A methionine in a loop just beyond a helix stands out on this face of a pentapeptide repeat-containing protein from Enterobacteriaceae. Its greasy side chain lies among charged neighbours, with two arginines nearby and a patch of aspartates further along. The binder studied here was a nanobody of 118 residues. All the structures and binding outcomes that follow were computed, and none was measured.

Target sequence: MNSADLSKILEEHKVWITSMRESGSRANLRGANLRDADLRGADLCDADLCGANLRDANLRDADLCDADLRDAD

Starting nanobody: QVQLVESGGGLVQAGGSLRLSCAASGSTSIPNYMGWYRQAPGKQRDFLAVISSTGSTYYADSVKGRFTISRDNAKNTAYLQMNSLKVEDTAVYYCAAATPEDRDEGYWGQGTQVTVSS

The two are predicted to dock like this:
Amino acid sequence: MNSADLSKILEEHKVWITSMRESGSRANLRGANLRDADLRGADLCDADLCGANLRDANLRDADLCDADLRDAD
Amino acid sequence: QVQLVESGGGLVQAGGSLRLSCAASGSTSIPNYMGWYRQAPGKQRDFLAVISSTGSTYYADSVKGRFTISRDNAKNTAYLQMNSLKVEDTAVYYCAAATPEDRDEGYWGQGTQVTVSS
């Protein structure tokens, strides 16, 4: 998955969070290829990461509370 | 369902401080987000701050450096510390929460009035 598509998904997720779920979209990264991705400081709380490939991704300071990480690498 | 009760509002002089509290009840899990918003008469509701259950925060630019959101997960309570208050901060302040078991909506409190006098 390219970085522009990832950035758009994360921006929509931020809107979903800050609007208290009234607008934007929950991040859908189910099965996404995020190998080597730079996710430092990303807010992924409540995101769908089921089956995502996170090998060698940088998750330093990322927030993953209540994220769905079933079958993620 | 989830009930939110705000407290700590009132009248304060410009330059002063207030601390708002929001107690959440009626859910079996702690909210994954709690937030603060405000609405002045005749205006749209403004986002101020939100905090996740793990402590991640977002702030509106208009309040950065003056307002601080925090939460106590053991008490299921969020706080808004408001410093250096200005007359333009006068509004009804609302607490809101989102839970992991209901992703379709957020829950809102009834609001508490904050009035800043010159």

Residues are numbered sequentially along each chain, not by an antibody convention. In the starting model, the target's Met20 was surrounded by the binder's Tyr33, Tyr37, Ala96 and Trp108. The binder's CDR3 ran past the target's Arg21 and Arg26, while CDR1 and CDR2 donated hydrogen bonds to its Asp43, Asp46 and Asp63. Each variant was made from the incumbent, the best design up to that point, and compared with it.

## Gly106Ile

The binder's Gly106, late in CDR3, only grazed the target's Met20. Replacing it with isoleucine lowered predicted affinity, and the starting design stayed. The variant could not be placed reliably on the target. Glycine allows backbone shapes that a branched residue resists, so the loop may have needed that freedom more than extra hydrophobic surface.

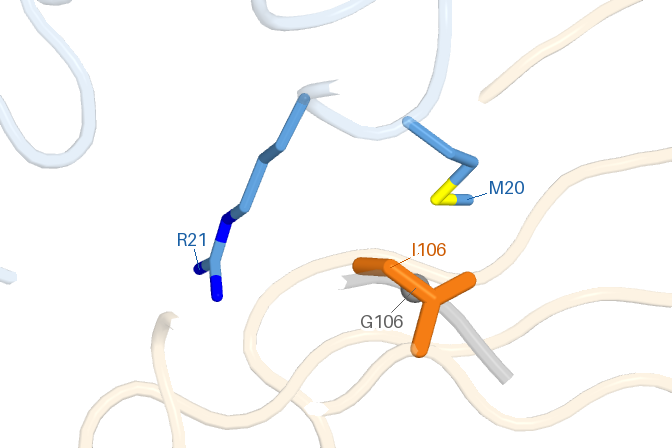
Gly106Ile beside the target's Met20 and Arg21, with the old residue in gray, the new side chain in orange and target residues in blue. Only one of the repeated predictions is pictured each time, with dashes for its possible hydrogen bonds; only those that persist from model to model count as bonds in the text.

## Ala96Asp

Ala96, at the base of the binder's CDR3, rested against the target's Met20. The aspartate variant was expected to be a much weaker binder and was dropped. No dependable pose emerged. A carboxylate here would probably have to shed water beside a nonpolar side chain that offers nothing in return.

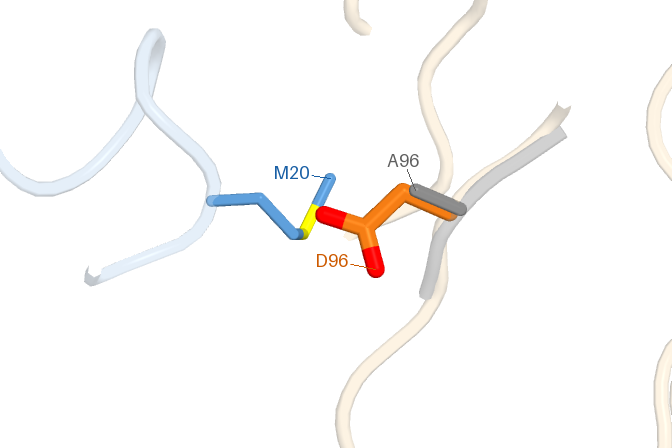
Ala96Asp laid onto the earlier pose, with the target's Met20.

## Asp102Glu

In CDR3, the binder's Asp102 hydrogen-bonded to the target's Arg21 through its backbone. Lengthening it to glutamate left predicted affinity essentially unchanged, so the incumbent stood. The backbone bond survived, although the binder's Arg103 stopped packing on Arg21. A replacement that kept both the charge and the main-chain contact apparently made little difference.

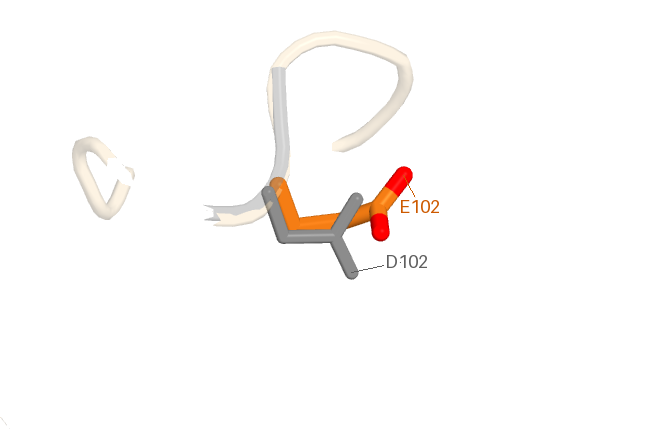
Asp102Glu, with no target residue near enough to be drawn.

## Arg103Trp

The binder's Arg103, also in CDR3, lay against the target's Trp16, Arg21, Arg26 and Asp46. It formed a salt bridge with Asp46 but brought its positive charge close to that of Arg26. Tryptophan in its place was predicted to weaken binding and was not kept. The model found no convincing arrangement for the complex. The indole removed the repulsion along with the salt bridge, and may have been too bulky for this polar corner.

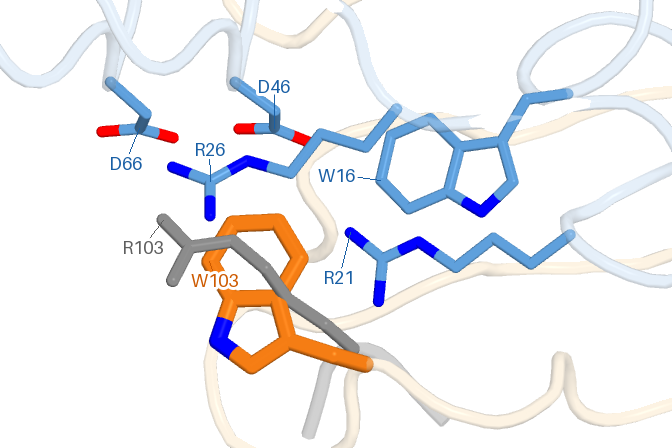
Arg103Trp among the target's Trp16, Arg21, Arg26, Asp46 and Asp66.

## Ser52Glu

Ser52 was one of three CDR2 hydroxyl residues, with Thr54 and Ser56, that hydrogen-bonded to the target's Asp63. Glutamate here brought a large predicted loss, and serine remained. The variant had no trustworthy pose, but the chemistry suggests a cause: a small donor had become a longer, negatively charged acceptor facing another carboxylate.

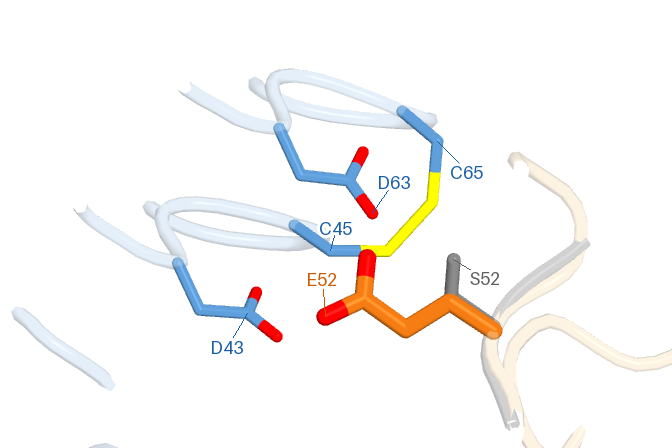
Ser52Glu laid onto the earlier pose, near the target's Asp43, Cys45, Asp63 and Cys65.

## Tyr33Arg

The binder's Tyr33, in CDR1, packed against the target's Ile17, Met20 and Cys45 and hydrogen-bonded to Asp43. With arginine there, the design was about as likely to bind, by the model, and did not displace the incumbent. Arg33 kept the Ile17 contact and formed a salt bridge with Asp43. It lost Met20 and Cys45, and the binder's Arg103 also gave up much of its packing. The new ion pair may have roughly paid for the lost surface.

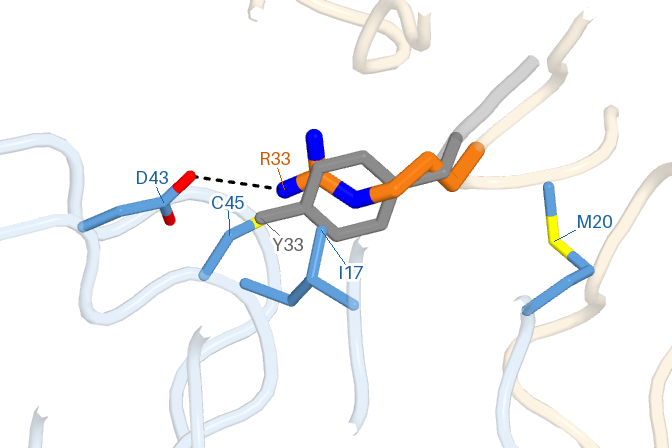
Tyr33Arg with the target's Ile17, Met20, Asp43 and Cys45.

## Asn32Ser

The neighbouring CDR1 residue, Asn32, hydrogen-bonded to the target's Arg21 and Asp46. Shortening it to serine produced a large predicted gain, and this variant became the incumbent. Ser32 bonded to Asp46 and Asp66 instead. The binder's Arg103 gained a hydrogen bond to the backbone of the target's Asp66, while minor packing by Thr54 and Arg103 disappeared. A compact hydroxyl probably fitted between the two aspartates better than the longer amide had.

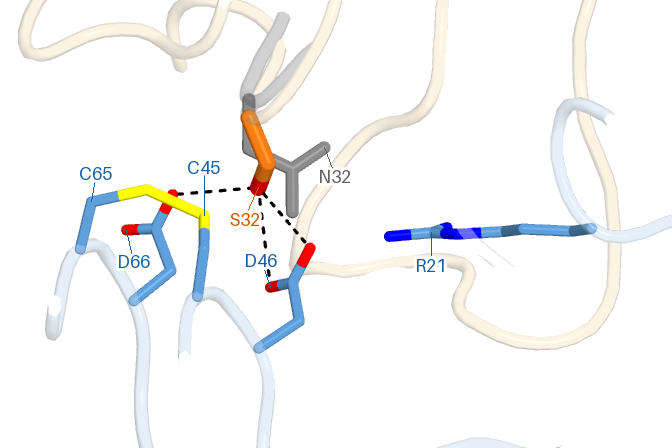
Asn32Ser with the target's Arg21, Cys45, Asp46, Cys65 and Asp66.

## Ala98Gln

Ala98, in the binder's CDR3, packed on the target's Arg21. When glutamine replaced it, predicted affinity fell sharply, and the Ser32 design stayed. Yet Gln98 reached the backbone of the target's Ile17 with a hydrogen bond and touched both Met20 and Arg21. The only contact lost was the packing of the binder's Arg103 on Arg21. The longer side chain may have competed with that arginine for room, although the contacts do not account for so large a fall.

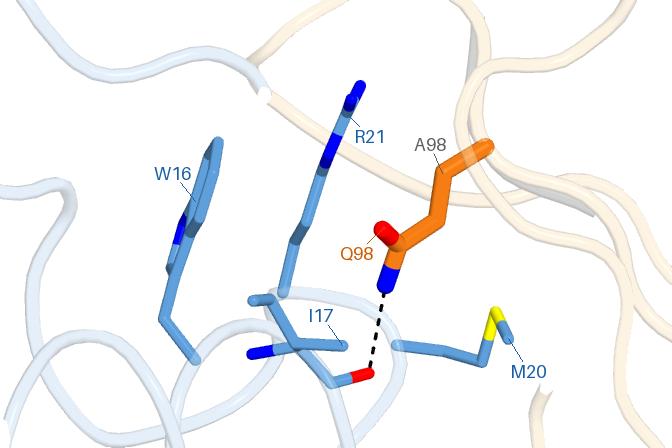
Ala98Gln with the target's Trp16, Ile17, Met20 and Arg21.

## Arg103His

In the incumbent, the binder's Arg103 touched the target's Trp16, Arg21 and Arg26, paired with Asp46 and bonded to the backbone of Asp66. Its charge still sat near that of Arg26. Histidine was predicted to strengthen binding and was carried forward alongside Ser32. His103 packed on Trp16 and Arg26 and hydrogen-bonded to Arg26. Trading a repulsion for a hydrogen bond seems to have outweighed the loss of arginine's other contacts and of a backbone bond from the binder's Glu105 to the target's Arg21. Unlike tryptophan, histidine is compact and can accept a hydrogen bond when neutral.

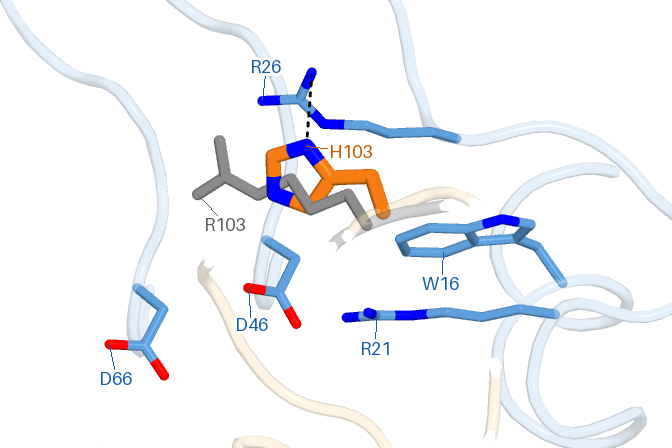
Arg103His among the target's Trp16, Arg21, Arg26, Asp46 and Asp66.

## Ala98Gln + Glu105Arg

Two CDR3 replacements came together here. The binder's Ala98 still packed on the target's Arg21, and Glu105 made only glancing contact with Met20 and Arg21. The pair was expected to give a stronger binder, and both joined the incumbent.

Gln98 again bonded to the backbone of the target's Ile17 and packed on Met20 and Arg21, while Arg105 stayed peripheral. The binder's His103 gained contact with the target's Asp46, and Gly106 formed a backbone-to-backbone hydrogen bond with Met20, suggesting that the loop had settled differently. Since the earlier glutamine variant, both positions 103 and 105 had changed. Either could have altered how glutamine was accommodated, and neither replacement in this pair can be credited alone.

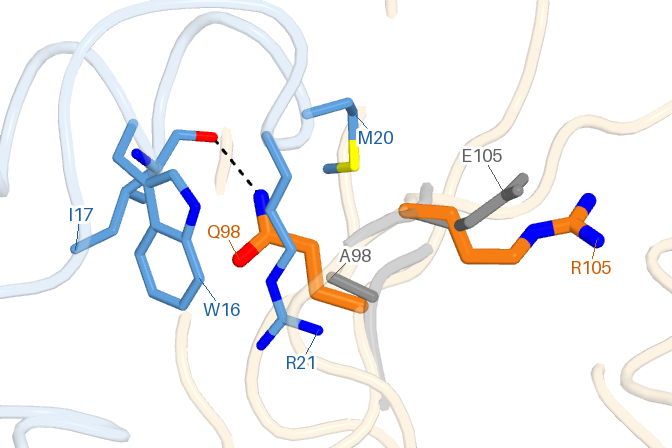
Ala98Gln + Glu105Arg with the target's Trp16, Ile17, Met20 and Arg21.

## Thr54His + His103Trp

The binder's Thr54, in CDR2, hydrogen-bonded to the target's Asp63. His103 packed on the target's Trp16, Arg26 and Asp46 and bonded to Arg26. Replacing both led to a large predicted loss, and neither change was retained. His54 kept the Asp63 bond and added packing on Asp63 and Cys65. Trp103 touched Trp16 and Arg26 but made no hydrogen bond. The salt bridge from the binder's framework Arg45 to the target's Glu22 vanished, as did the Gly106 backbone bond. Tryptophan's earlier showing makes it a suspect, but this pair could not separate the two effects.

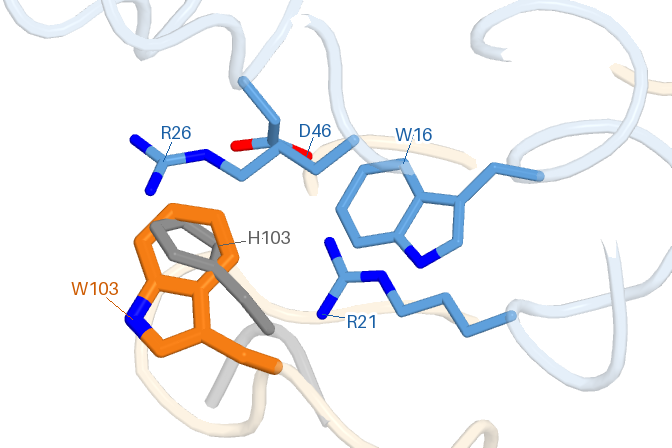
His103Trp with the target's Trp16, Arg21, Arg26 and Asp46.

## Ser32Ile

The binder's Ser32 hydrogen-bonded to the target's Asp46 and Asp66. Isoleucine made the design far less likely to bind, by the model, so serine stayed. Ile32 pressed against both aspartates without bonding to either. The binder's Pro100 lost contact with Asp66, and His103 switched its hydrogen bond from the target's Arg26 to Asp46. Covering carboxylates with hydrocarbon was probably costly, consistent with a preference for a small polar residue here.

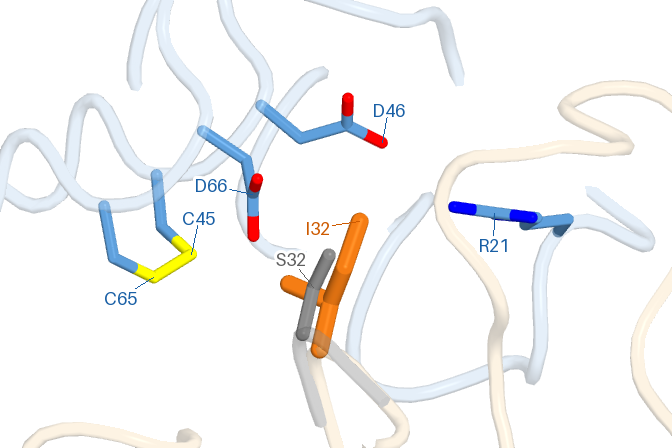
Ser32Ile with the target's Arg21, Cys45, Asp46, Cys65 and Asp66.

## Asp102Lys

The binder's Asp102 still met the target's Arg21 through a backbone hydrogen bond. Reversing its charge with lysine made predicted affinity fall steeply, and the incumbent held. Lys102 formed a salt bridge with the target's Asp46 and bonded to the backbone of Asp66, but lay close to the positive Arg26. The binder's Gln98, Glu101 and Asp104 gained hydrogen bonds to Arg21, whereas His103 lost its hold on Trp16 and Arg26. Lysine appears to have rearranged the loop and restored the repulsion once seen with Arg103, which the new bonds did not offset.

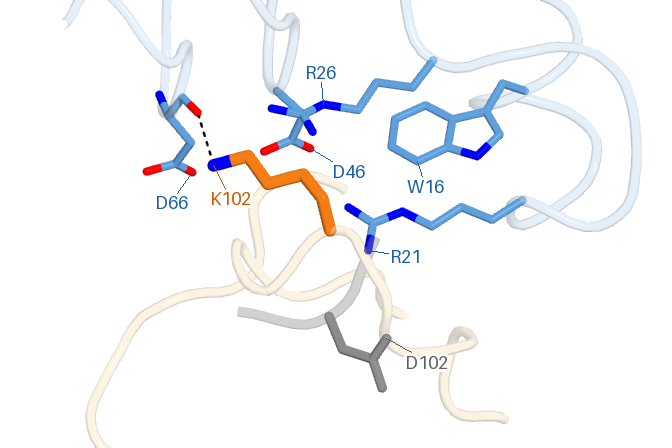
Asp102Lys with the target's Trp16, Arg21, Arg26, Asp46 and Asp66.

## Ser52Arg + Ala96Arg

The binder's Ser52 bonded to the target's Asp63, and Ala96 packed on its Met20. With arginine at both positions, the variant was expected to be a far weaker binder and was set aside. No reliable pose was obtained, and the loss cannot be assigned to one replacement. Both positions had also fared badly with acidic residues, suggesting that they have little room for larger, charged side chains of either sign.

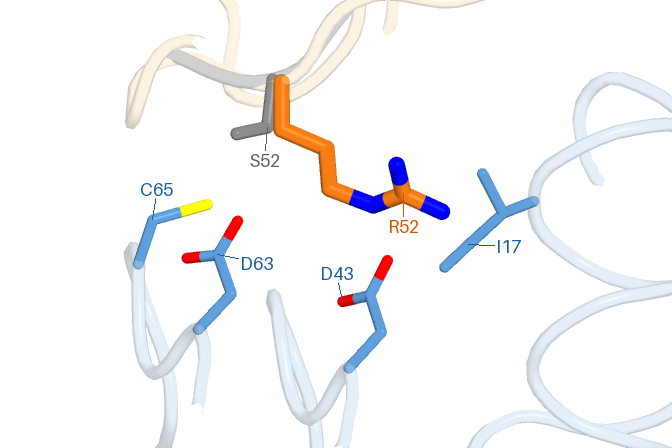
Ser52Arg laid onto the earlier pose, near the target's Ile17, Asp43, Asp63 and Cys65.

## Ala97Phe

Ala97, near the start of the binder's CDR3, scarcely reached the target's Met20. Phenylalanine was predicted to weaken binding greatly and was not adopted. The ring made no more contact than alanine had, and the salt bridge between the binder's Arg45 and the target's Glu22 was lost. The bulk may have disturbed the base of the loop, though the contacts explain little.

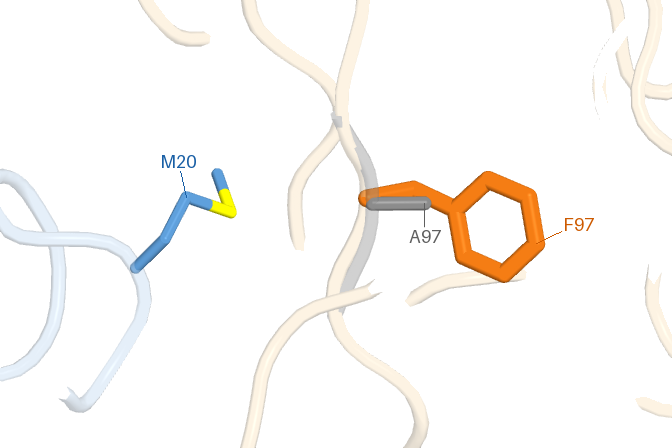
Ala97Phe with the target's Met20.

## Tyr33Phe

In the incumbent, the binder's Tyr33 packed on the target's Ile17, Asp43 and Cys45 and hydrogen-bonded to Asp43. Removing its hydroxyl caused a large predicted loss, so tyrosine was kept. Phe33 still touched Ile17 and Cys45 but no longer engaged Asp43. The binder's Tyr58 also lost contact with Ile17, and His103 with the target's Asp46. Since arginine had been tolerated here in the starting design, a polar partner for Asp43 probably mattered more than the aromatic ring.

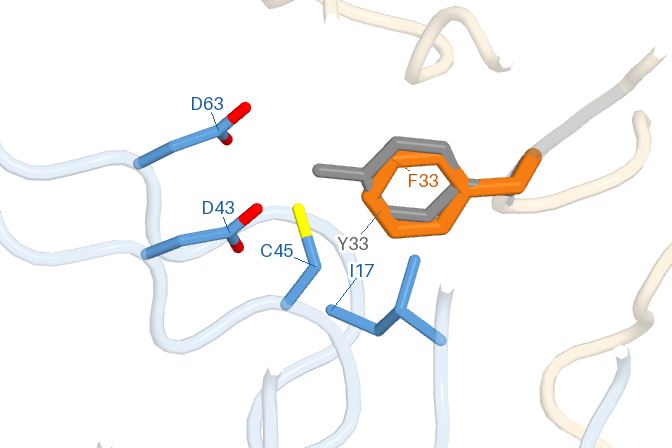
Tyr33Phe with the target's Ile17, Asp43, Cys45 and Asp63.

## What the target favors

The best design carried Asn32Ser + Ala98Gln + Arg103His + Glu105Arg. It was expected to be a much stronger binder than the starting nanobody, and its interface was modelled with confidence.

Final nanobody: QVQLVESGGGLVQAGGSLRLSCAASGSTSIPSYMGWYRQAPGKQRDFLAVISSTGSTYYADSVKGRFTISRDNAKNTAYLQMNSLKVEDTAVYYCAAQTPEDHDRGYWGQGTQVTVSS

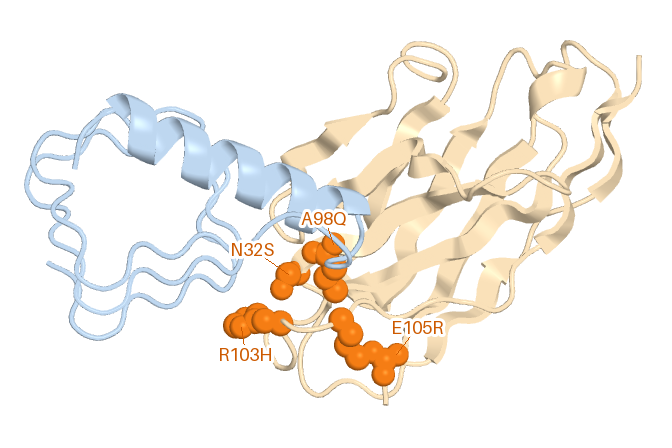
The final complex, with the target in pale blue, the binder in pale orange and the side chains that differ from the start as orange spheres.

The predictions favored hydrogen-bond donors against the target's aspartates. A small serine at binder position 32 served Asp46 and Asp66, while Tyr33 and Tyr58 served Asp43. The hydroxyls at binder positions 52, 54 and 56 gathered around Asp63.

Around the target's Met20, the favored design kept the binder's Tyr37 and Trp108 for packing, with small residues at 96, 97 and 106. Gln98 was favored only in the company of His103 and Arg105. Near the target's Arg26, the predictions preferred a compact hydrogen-bond acceptor at binder position 103 and an acidic residue over lysine at 102. The framework's Phe47 on the target's Thr18 and Arg45 paired with its Glu22 completed the interface, though neither was varied.

The predictions disfavored purely nonpolar groups against the aspartates, positive charge beside Arg26, larger charged residues at binder positions 52 and 96, and bulky ones at 97, 103 and 106.